Engineer: The target is a carbonic anhydrase from Ralstonia.

Target sequence: MRRLLLPLLIASAFNAHAASPADHFDYQHQAEWHAVHDAFQSPINIHTADAVAVDEDEPDAVQPHYGTLAGMVVDTGHALQVNVPGGDAKIRGRRFMLRQFHFHAHSEHTIDGKSFPAEVHLVHVAKDGRMAVIGVMLEEGAANPALDAVLKAARKGAAHEVPAVAPADLLPKSDAYYHYLGSLTTPPLTENVEWYVLKQPITASRAQLDALRGFYADNFRTPQPLDGRIVTQFDPAPLKR

Starting minibinder sequence: MEELLRLFGLNKEQARIFIKMFARALRERRDDDDDDDDDDDDDDAIEDDLDFFDFLVRMERQLQ

Modelled complex:
């Protein structure tokens, strides 16, 4: 590193590597992030009074079939993420394969302007490549068993096996949701993502929320314009039993 | 390729480890008795995961 100009040029090429993902992926510079078409972005503020009820004649339930899975917890450089080799959900009558879930240590979506201490995204892919993301808000409360399993295995800058996790423990009992068409919330901000934001939050303990913030404290994108999109809502019929 | 690594947040070496884990999980599902379930739904889910695994293997070879 004592060679002046040539090491600086190599460091500049190395800095170009660090500059292209770090500067444009870092949340403090998110105003500089751009989608290809700059439309239909996520997250949004969900204005609940404007959400349109779906017709009860459609198969609108979210039906997870995750079981208990081995997974790989990864520090992606932007979030704590768990990659899974199985699990699926039937969403509005269509099978979506669960592929990963990850955490934001401050909610990305807001509900009537309300933020939550965290948000988990369960990322699914259909056979044709279409993406569906289930978003769940976390409030402070009782410890969450799935988050406990993940945090025990998680290490900064690393990837480790999670021997067993039940992703259904990240879902509330109610499957009521808001639905809209949006995007990835990180670069490249790819559109055409089906979002299902569940109405009922889950809980995590203060210690679990603090541990998430110990990895990434402010890894959230601010709400984006709705741009004329319709948000629909689904409420399941009450069960008599 | 880049979409796949981005979906999983993995570098190339971590991707190889995950692909091996995926393969192990698929073998264990196929070796397990699944006669306690709705057979059609379980078979479709396994086949979809096998198709995805074949896609992962093809992409991993391009990482070489």

Analyst: Every structure and every effect on binding here is a computed judgment of a modelled interface, not a measurement.

Engineer: After L10N/F18L/D48N/D49E, how well does the binder bind?

Analyst: Probably far less well than the starting design, which remains the running best. The binder's loop residue L10 and helix 2 residue F18 originally share the target's M72. In binder helix 3, D48 forms salt bridges with target R95 and K127, and D49 with R99. This candidate has no reliable pose. Losing hydrophobic surface and a negative charge could both matter, but the four mutations can't be separated.

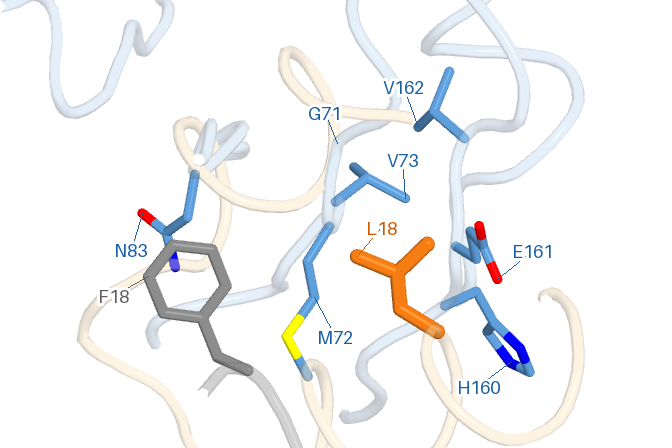
F18L laid onto the earlier pose near target M72 and N83, with the old side chain gray, the new one orange and target residues blue. In every panel, a dashed line is a polar contact in that particular model; the description keeps to bonds found in a majority of the models.

Engineer: Is binding worse or better with Q14H/F18E/D41E/D51L?

Analyst: Much worse, by prediction, so the starting design stays. Binder Q14, in helix 2, rests on target M72 and A159, and F18 on M72, N83 and V84. In helix 3, D41 pairs with target K90 and D51 grazes K127. The model can't place the new candidate with confidence. Putting a charged glutamate against methionine and valine is one plausible cost.

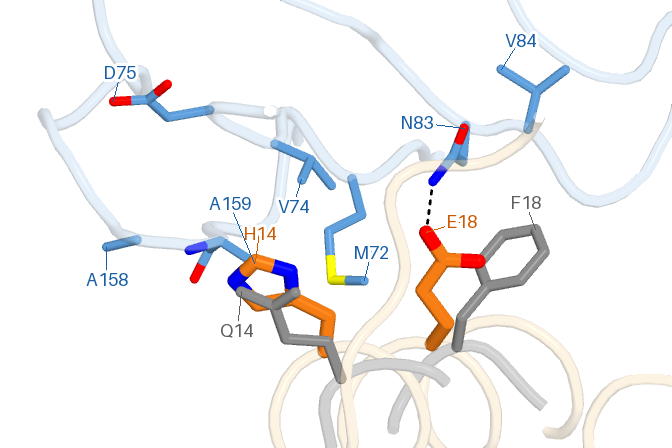
Q14H and F18E, with target M72, N83, V84 and A159.

Engineer: How would R6T/F18V/M21L/D49Q change engagement with the target?

Analyst: It is predicted to weaken engagement sharply, so nothing carries forward. Binder R6, in helix 1, lies against target P188, and M21, in helix 2, against G71, M72 and E161. No dependable pose emerges after the changes. Valine has much less reach than F18, and glutamine can't replace D49's salt bridge to target R99, so either may contribute.

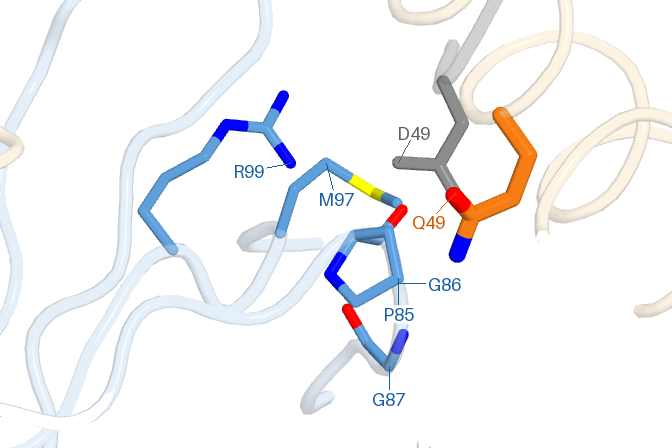
D49Q, with target P85, M97 and R99.

Engineer: Would F8L hurt how the binder sticks?

Analyst: No, it should help, and this becomes the running best. Binder F8, in helix 1, hydrogen-bonds through its backbone to Q81 and N83 on a target strand, and packs against N83 and R99. Leucine keeps all of that except R99. Elsewhere, binder M21 gains target A70, while L10 loses M72 and F22 loses R99. The smaller side chain may sit more comfortably here, but the contacts alone don't explain the gain.

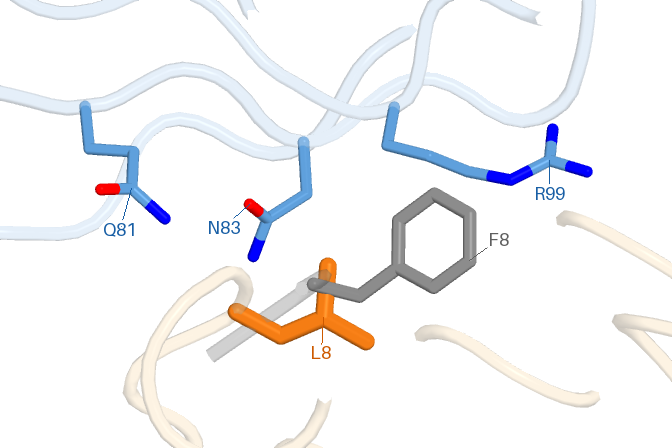
F8L, with target Q81, N83 and R99.

Engineer: Would L10V/M21I/R24V/M59Y likely compromise the hold on the target?

Analyst: Unlikely; the hold would probably tighten, and all four join F8L in the running best. Binder I21 covers the same target residues as methionine did: A70, G71, M72 and E161. V10 only brushes target V74, which leucine packed against. V24, in helix 2, gives up arginine's faint touch on E161, and position 59, in helix 3, has no lasting target contact either way.

The pose shifts, so binder L7 gains target L184, while Q14 leaves M72 and D44 loses its packing and salt bridge with R95. A stiffer isoleucine may suit the patch around M72, but no single mutation can take the credit.

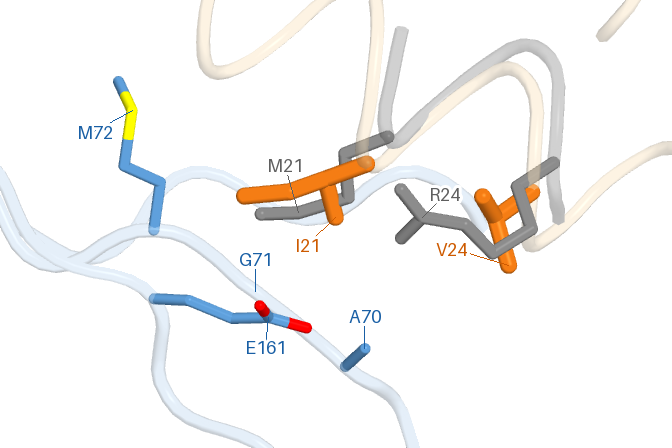
M21I and R24V, with target A70, G71, M72 and E161.

Engineer: Would you keep the L7M/Q14W/F18I/I21K variant or drop it?

Analyst: Drop it; predicted binding suffers badly. In the running best, helix 1 residue L7 makes backbone hydrogen bonds to target Q81 and Q100, Q14 touches A159, and F18 and I21 both cover M72. This candidate finds no convincing pose. Removing the ring while adding a charged lysine probably spoils that hydrophobic patch, though the other two mutations may share the blame.

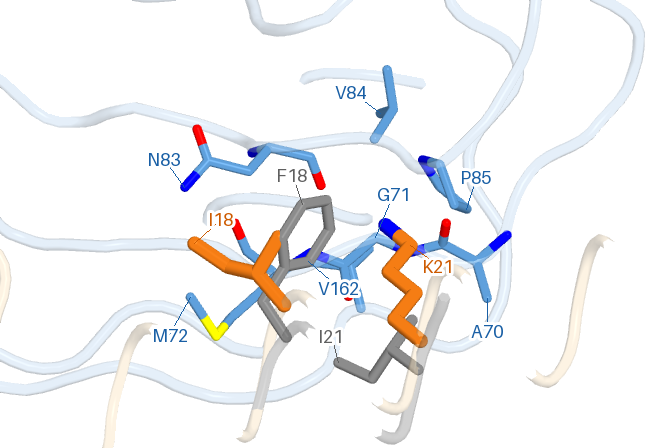
I21K and F18I laid onto the earlier pose, with target A70, M72, V84 and P85.

Engineer: After A45I, how well does it bind?

Analyst: Probably about as well as before, so the running best keeps its alanine. Binder A45, in helix 3, just skims target R95, whereas isoleucine packs against both D88 and R95. Those charged neighbors may offer little reward for extra hydrophobic surface.

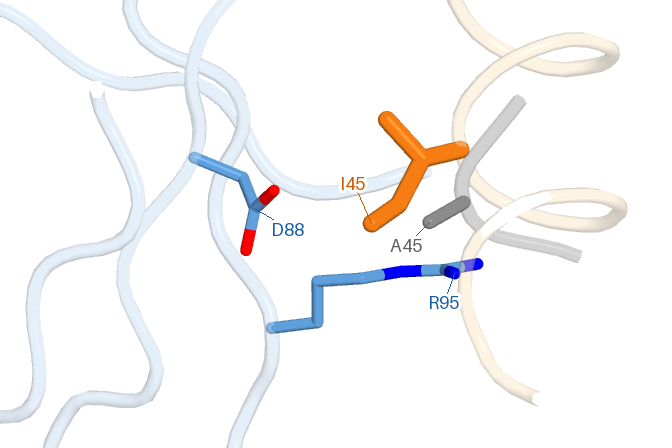
A45I, with target D88 and R95.

Engineer: Is binding worse or better with G9S/V10E/F22M/A45M?

Analyst: Far worse in the model, and the running best stands. The binder's loop residues G9 and V10 both lightly touch target V74, F22 in helix 2 rests on P85, and A45 skims R95. The candidate's placement is uncertain. Replacing glycine may strain the turn, glutamate is a poor match for target M72 and V74, and methionine lacks F22's flat face, but none of these explanations is isolated.

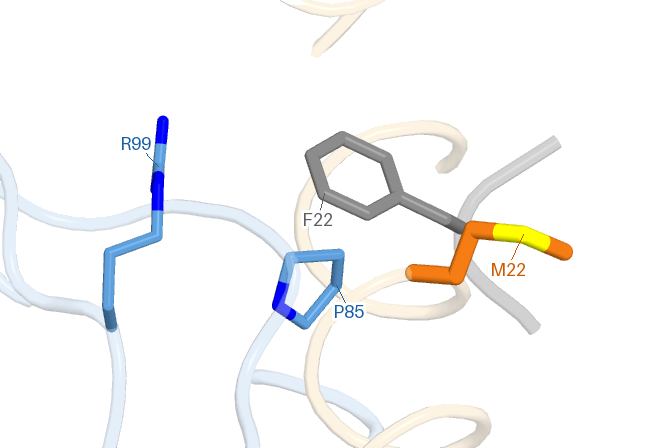
F22M laid onto the earlier pose, with target P85 and R99.

Engineer: How would F22A change engagement?

Analyst: It is expected to weaken engagement, so F22 stays. Alanine still touches P85 in the target's loop, but binder A25 loses P85 and L4 loses V125. A regained salt bridge from binder D41 to target K90 doesn't make up the difference. Aromatic rings pack well against proline, so this single mutation suggests the ring helps seat the binder.

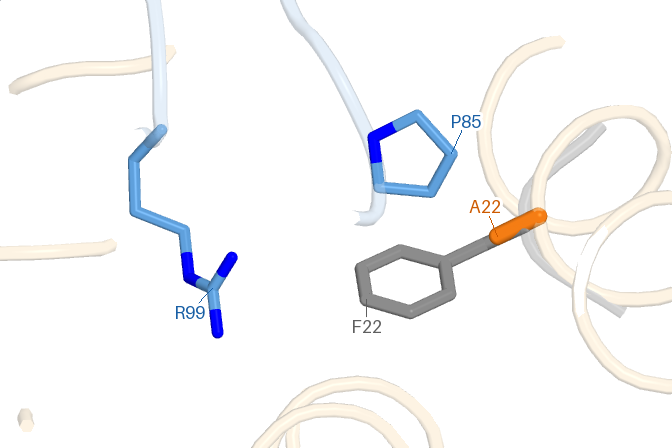
F22A, with target P85 and R99.

Engineer: Would L4E/L8P/V10I/I21Y hurt how it sticks?

Analyst: Yes, it's predicted to hurt a great deal, so none is kept. Binder L4, in helix 1, sits on target V125 and M131, L8 bonds to Q81 and N83, V10 grazes V74, and I21 lies over G71 and M72. No trustworthy pose remains. Glutamate would put a charge on a greasy patch, proline could distort the hydrogen-bonding backbone, and tyrosine may be too bulky.

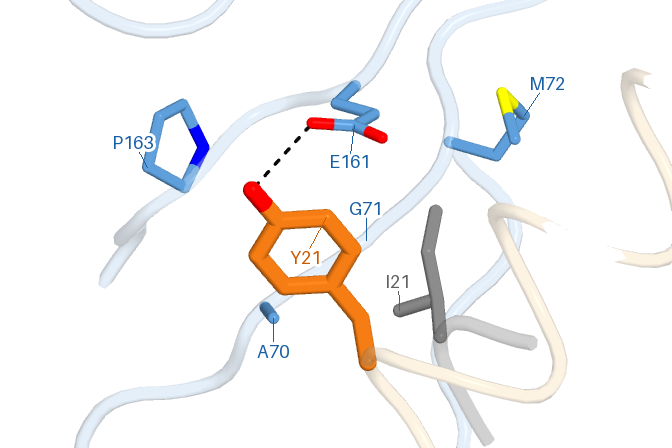
I21Y, with target A70, G71, M72 and E161.

Engineer: Would L8V/I17V/F18Y/A45P likely compromise the hold?

Analyst: Yes, likely severely, so the running best is unchanged. Yet most modelled contacts survive. Binder V8 keeps leucine's interactions, and V17, in helix 2, still touches target M72. Y18 loses P85 but hydrogen-bonds to the backbone of target V84. P45 packs against R95 and M97, and binder D43 gains a backbone hydrogen bond to R95. These contacts don't account for so large a drop. Proline may disturb helix 3, or the tyrosine hydroxyl may be costly to bury.

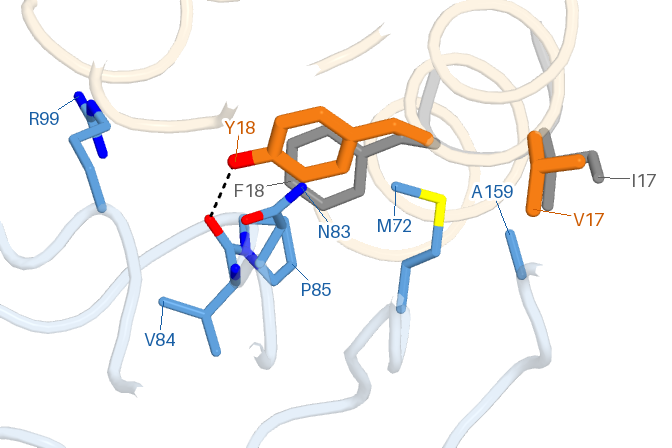
F18Y and I17V, with target M72, N83, V84 and P85.

Engineer: Would you keep L8H/F22P/A45K/F52T or drop it?

Analyst: Drop it; computed binding falls steeply. Binder L8 packs against target N83, F22 against P85, and F52, in helix 3, against R99. The model settles on no clear pose once they change. Two aromatic contacts are at risk, proline could kink helix 2, and lysine at 45 could repel target R95.

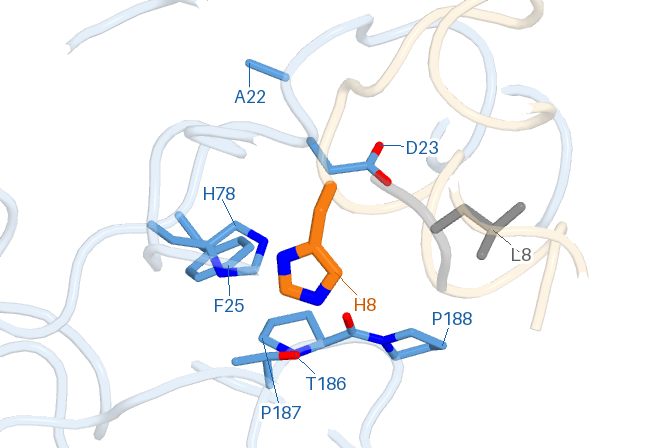
L8H laid onto the earlier pose, with target F25, H78, P187 and P188.

Engineer: After L8V/F18M/D44N/F52I, how well does it bind?

Analyst: Probably much less well, so the running best holds. Binder D44, in helix 3, has only a marginal contact with target R95, but F18 spans M72, N83, V84 and P85, and F52 lies against R99. The new candidate can't be positioned reliably. Its replacements for both phenylalanines are hydrophobic, which hints that ring shape matters too, though L8V and D44N cloud that reading.

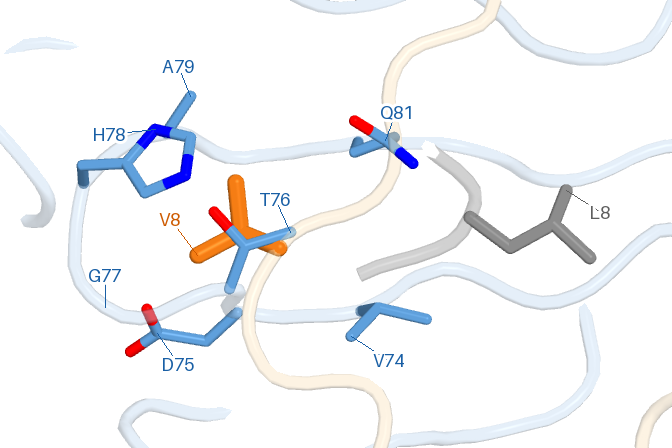
L8V laid onto the earlier pose, with target V74, T76 and Q81.

Engineer: Is binding worse or better with D44Q/D48K/D49H/F52W?

Analyst: Predicted to be far worse, so these are set aside. All four lie in binder helix 3, facing the target's positively charged R95, R99 and K127, and no credible pose results. Removing three acids and adding a lysine probably trades attraction for repulsion. That leaves the effect of tryptophan against R99 unknown.

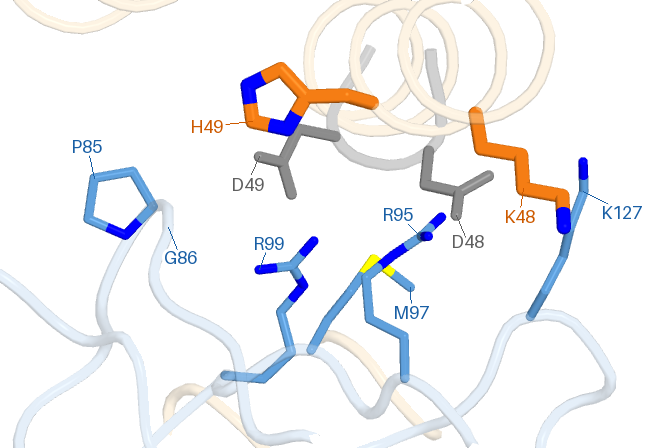
D48K and D49H laid onto the earlier pose, with target R95, R99 and K127.

Engineer: How would L4I/L8N/F18L/D48Q change engagement?

Analyst: It should weaken engagement greatly, and the running best stays. Binder I4 keeps target V125 but trades M131 for R99. N8 still hydrogen-bonds to Q81 and N83, though its packing moves to Q81. L18 keeps M72 and N83 but loses V84 and P85. Q48 touches M97 and K127 and bonds to K127's backbone, but both salt bridges are gone.

The pose shifts, and binder L7 loses its backbone bonds to target Q81 and Q100. Binder D41 gains contacts with K90 and R95, which apparently can't offset the combined losses.

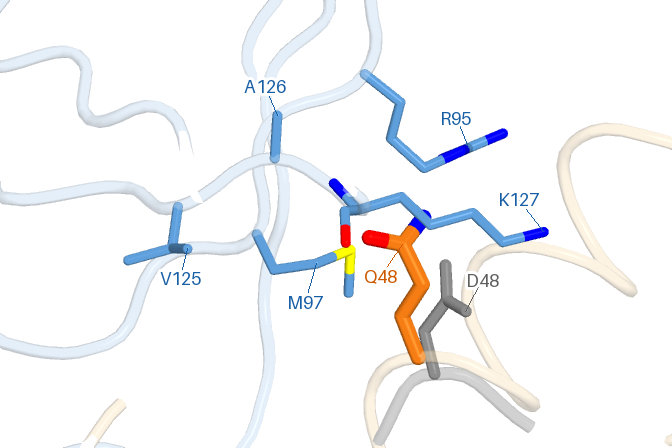
D48Q, with target R95, M97 and K127.

Engineer: Which design comes out best overall?

Analyst: The one carrying F8L/L10V/M21I/R24V/M59Y. Its modelled interface is confident, and it is predicted to bind far better than the starting design.

Its sequence: MEELLRLLGVNKEQARIFIKIFAVALRERRDDDDDDDDDDDDDDAIEDDLDFFDFLVRYERQLQ

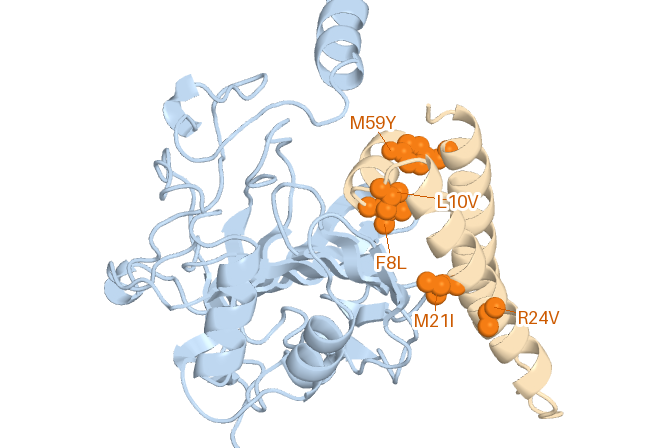
The whole final complex, with the target pale blue, the binder pale orange and side chains that differ from the start as orange spheres.

Engineer: What does this target want from a binder?

Analyst: The predictions favor hydrophobic packing alongside an acidic patch. In binder helix 1, L4 covers target V125 and M131, while the backbone of L7 and L8 bonds to Q81, N83 and Q100. Leucine is preferred to phenylalanine at 8.

In helix 2, I17, F18 and I21 gather around target M72, and F18, F22 and A25 meet P85. The ring at 22 has direct support from a single mutation. Every candidate that replaced F18 fared much worse, though always with other mutations present.

In helix 3, the predictions favor acids at 48 and 49 for target R95, K127 and R99, with F52 against R99, again on evidence from combined mutations. Isoleucine at 45 brings no predicted gain. The candidates argue against charges on the hydrophobic patches, prolines in the helices, smaller replacements for the rings at 18, 22 and 52, and neutral or positive side chains in place of those two acids.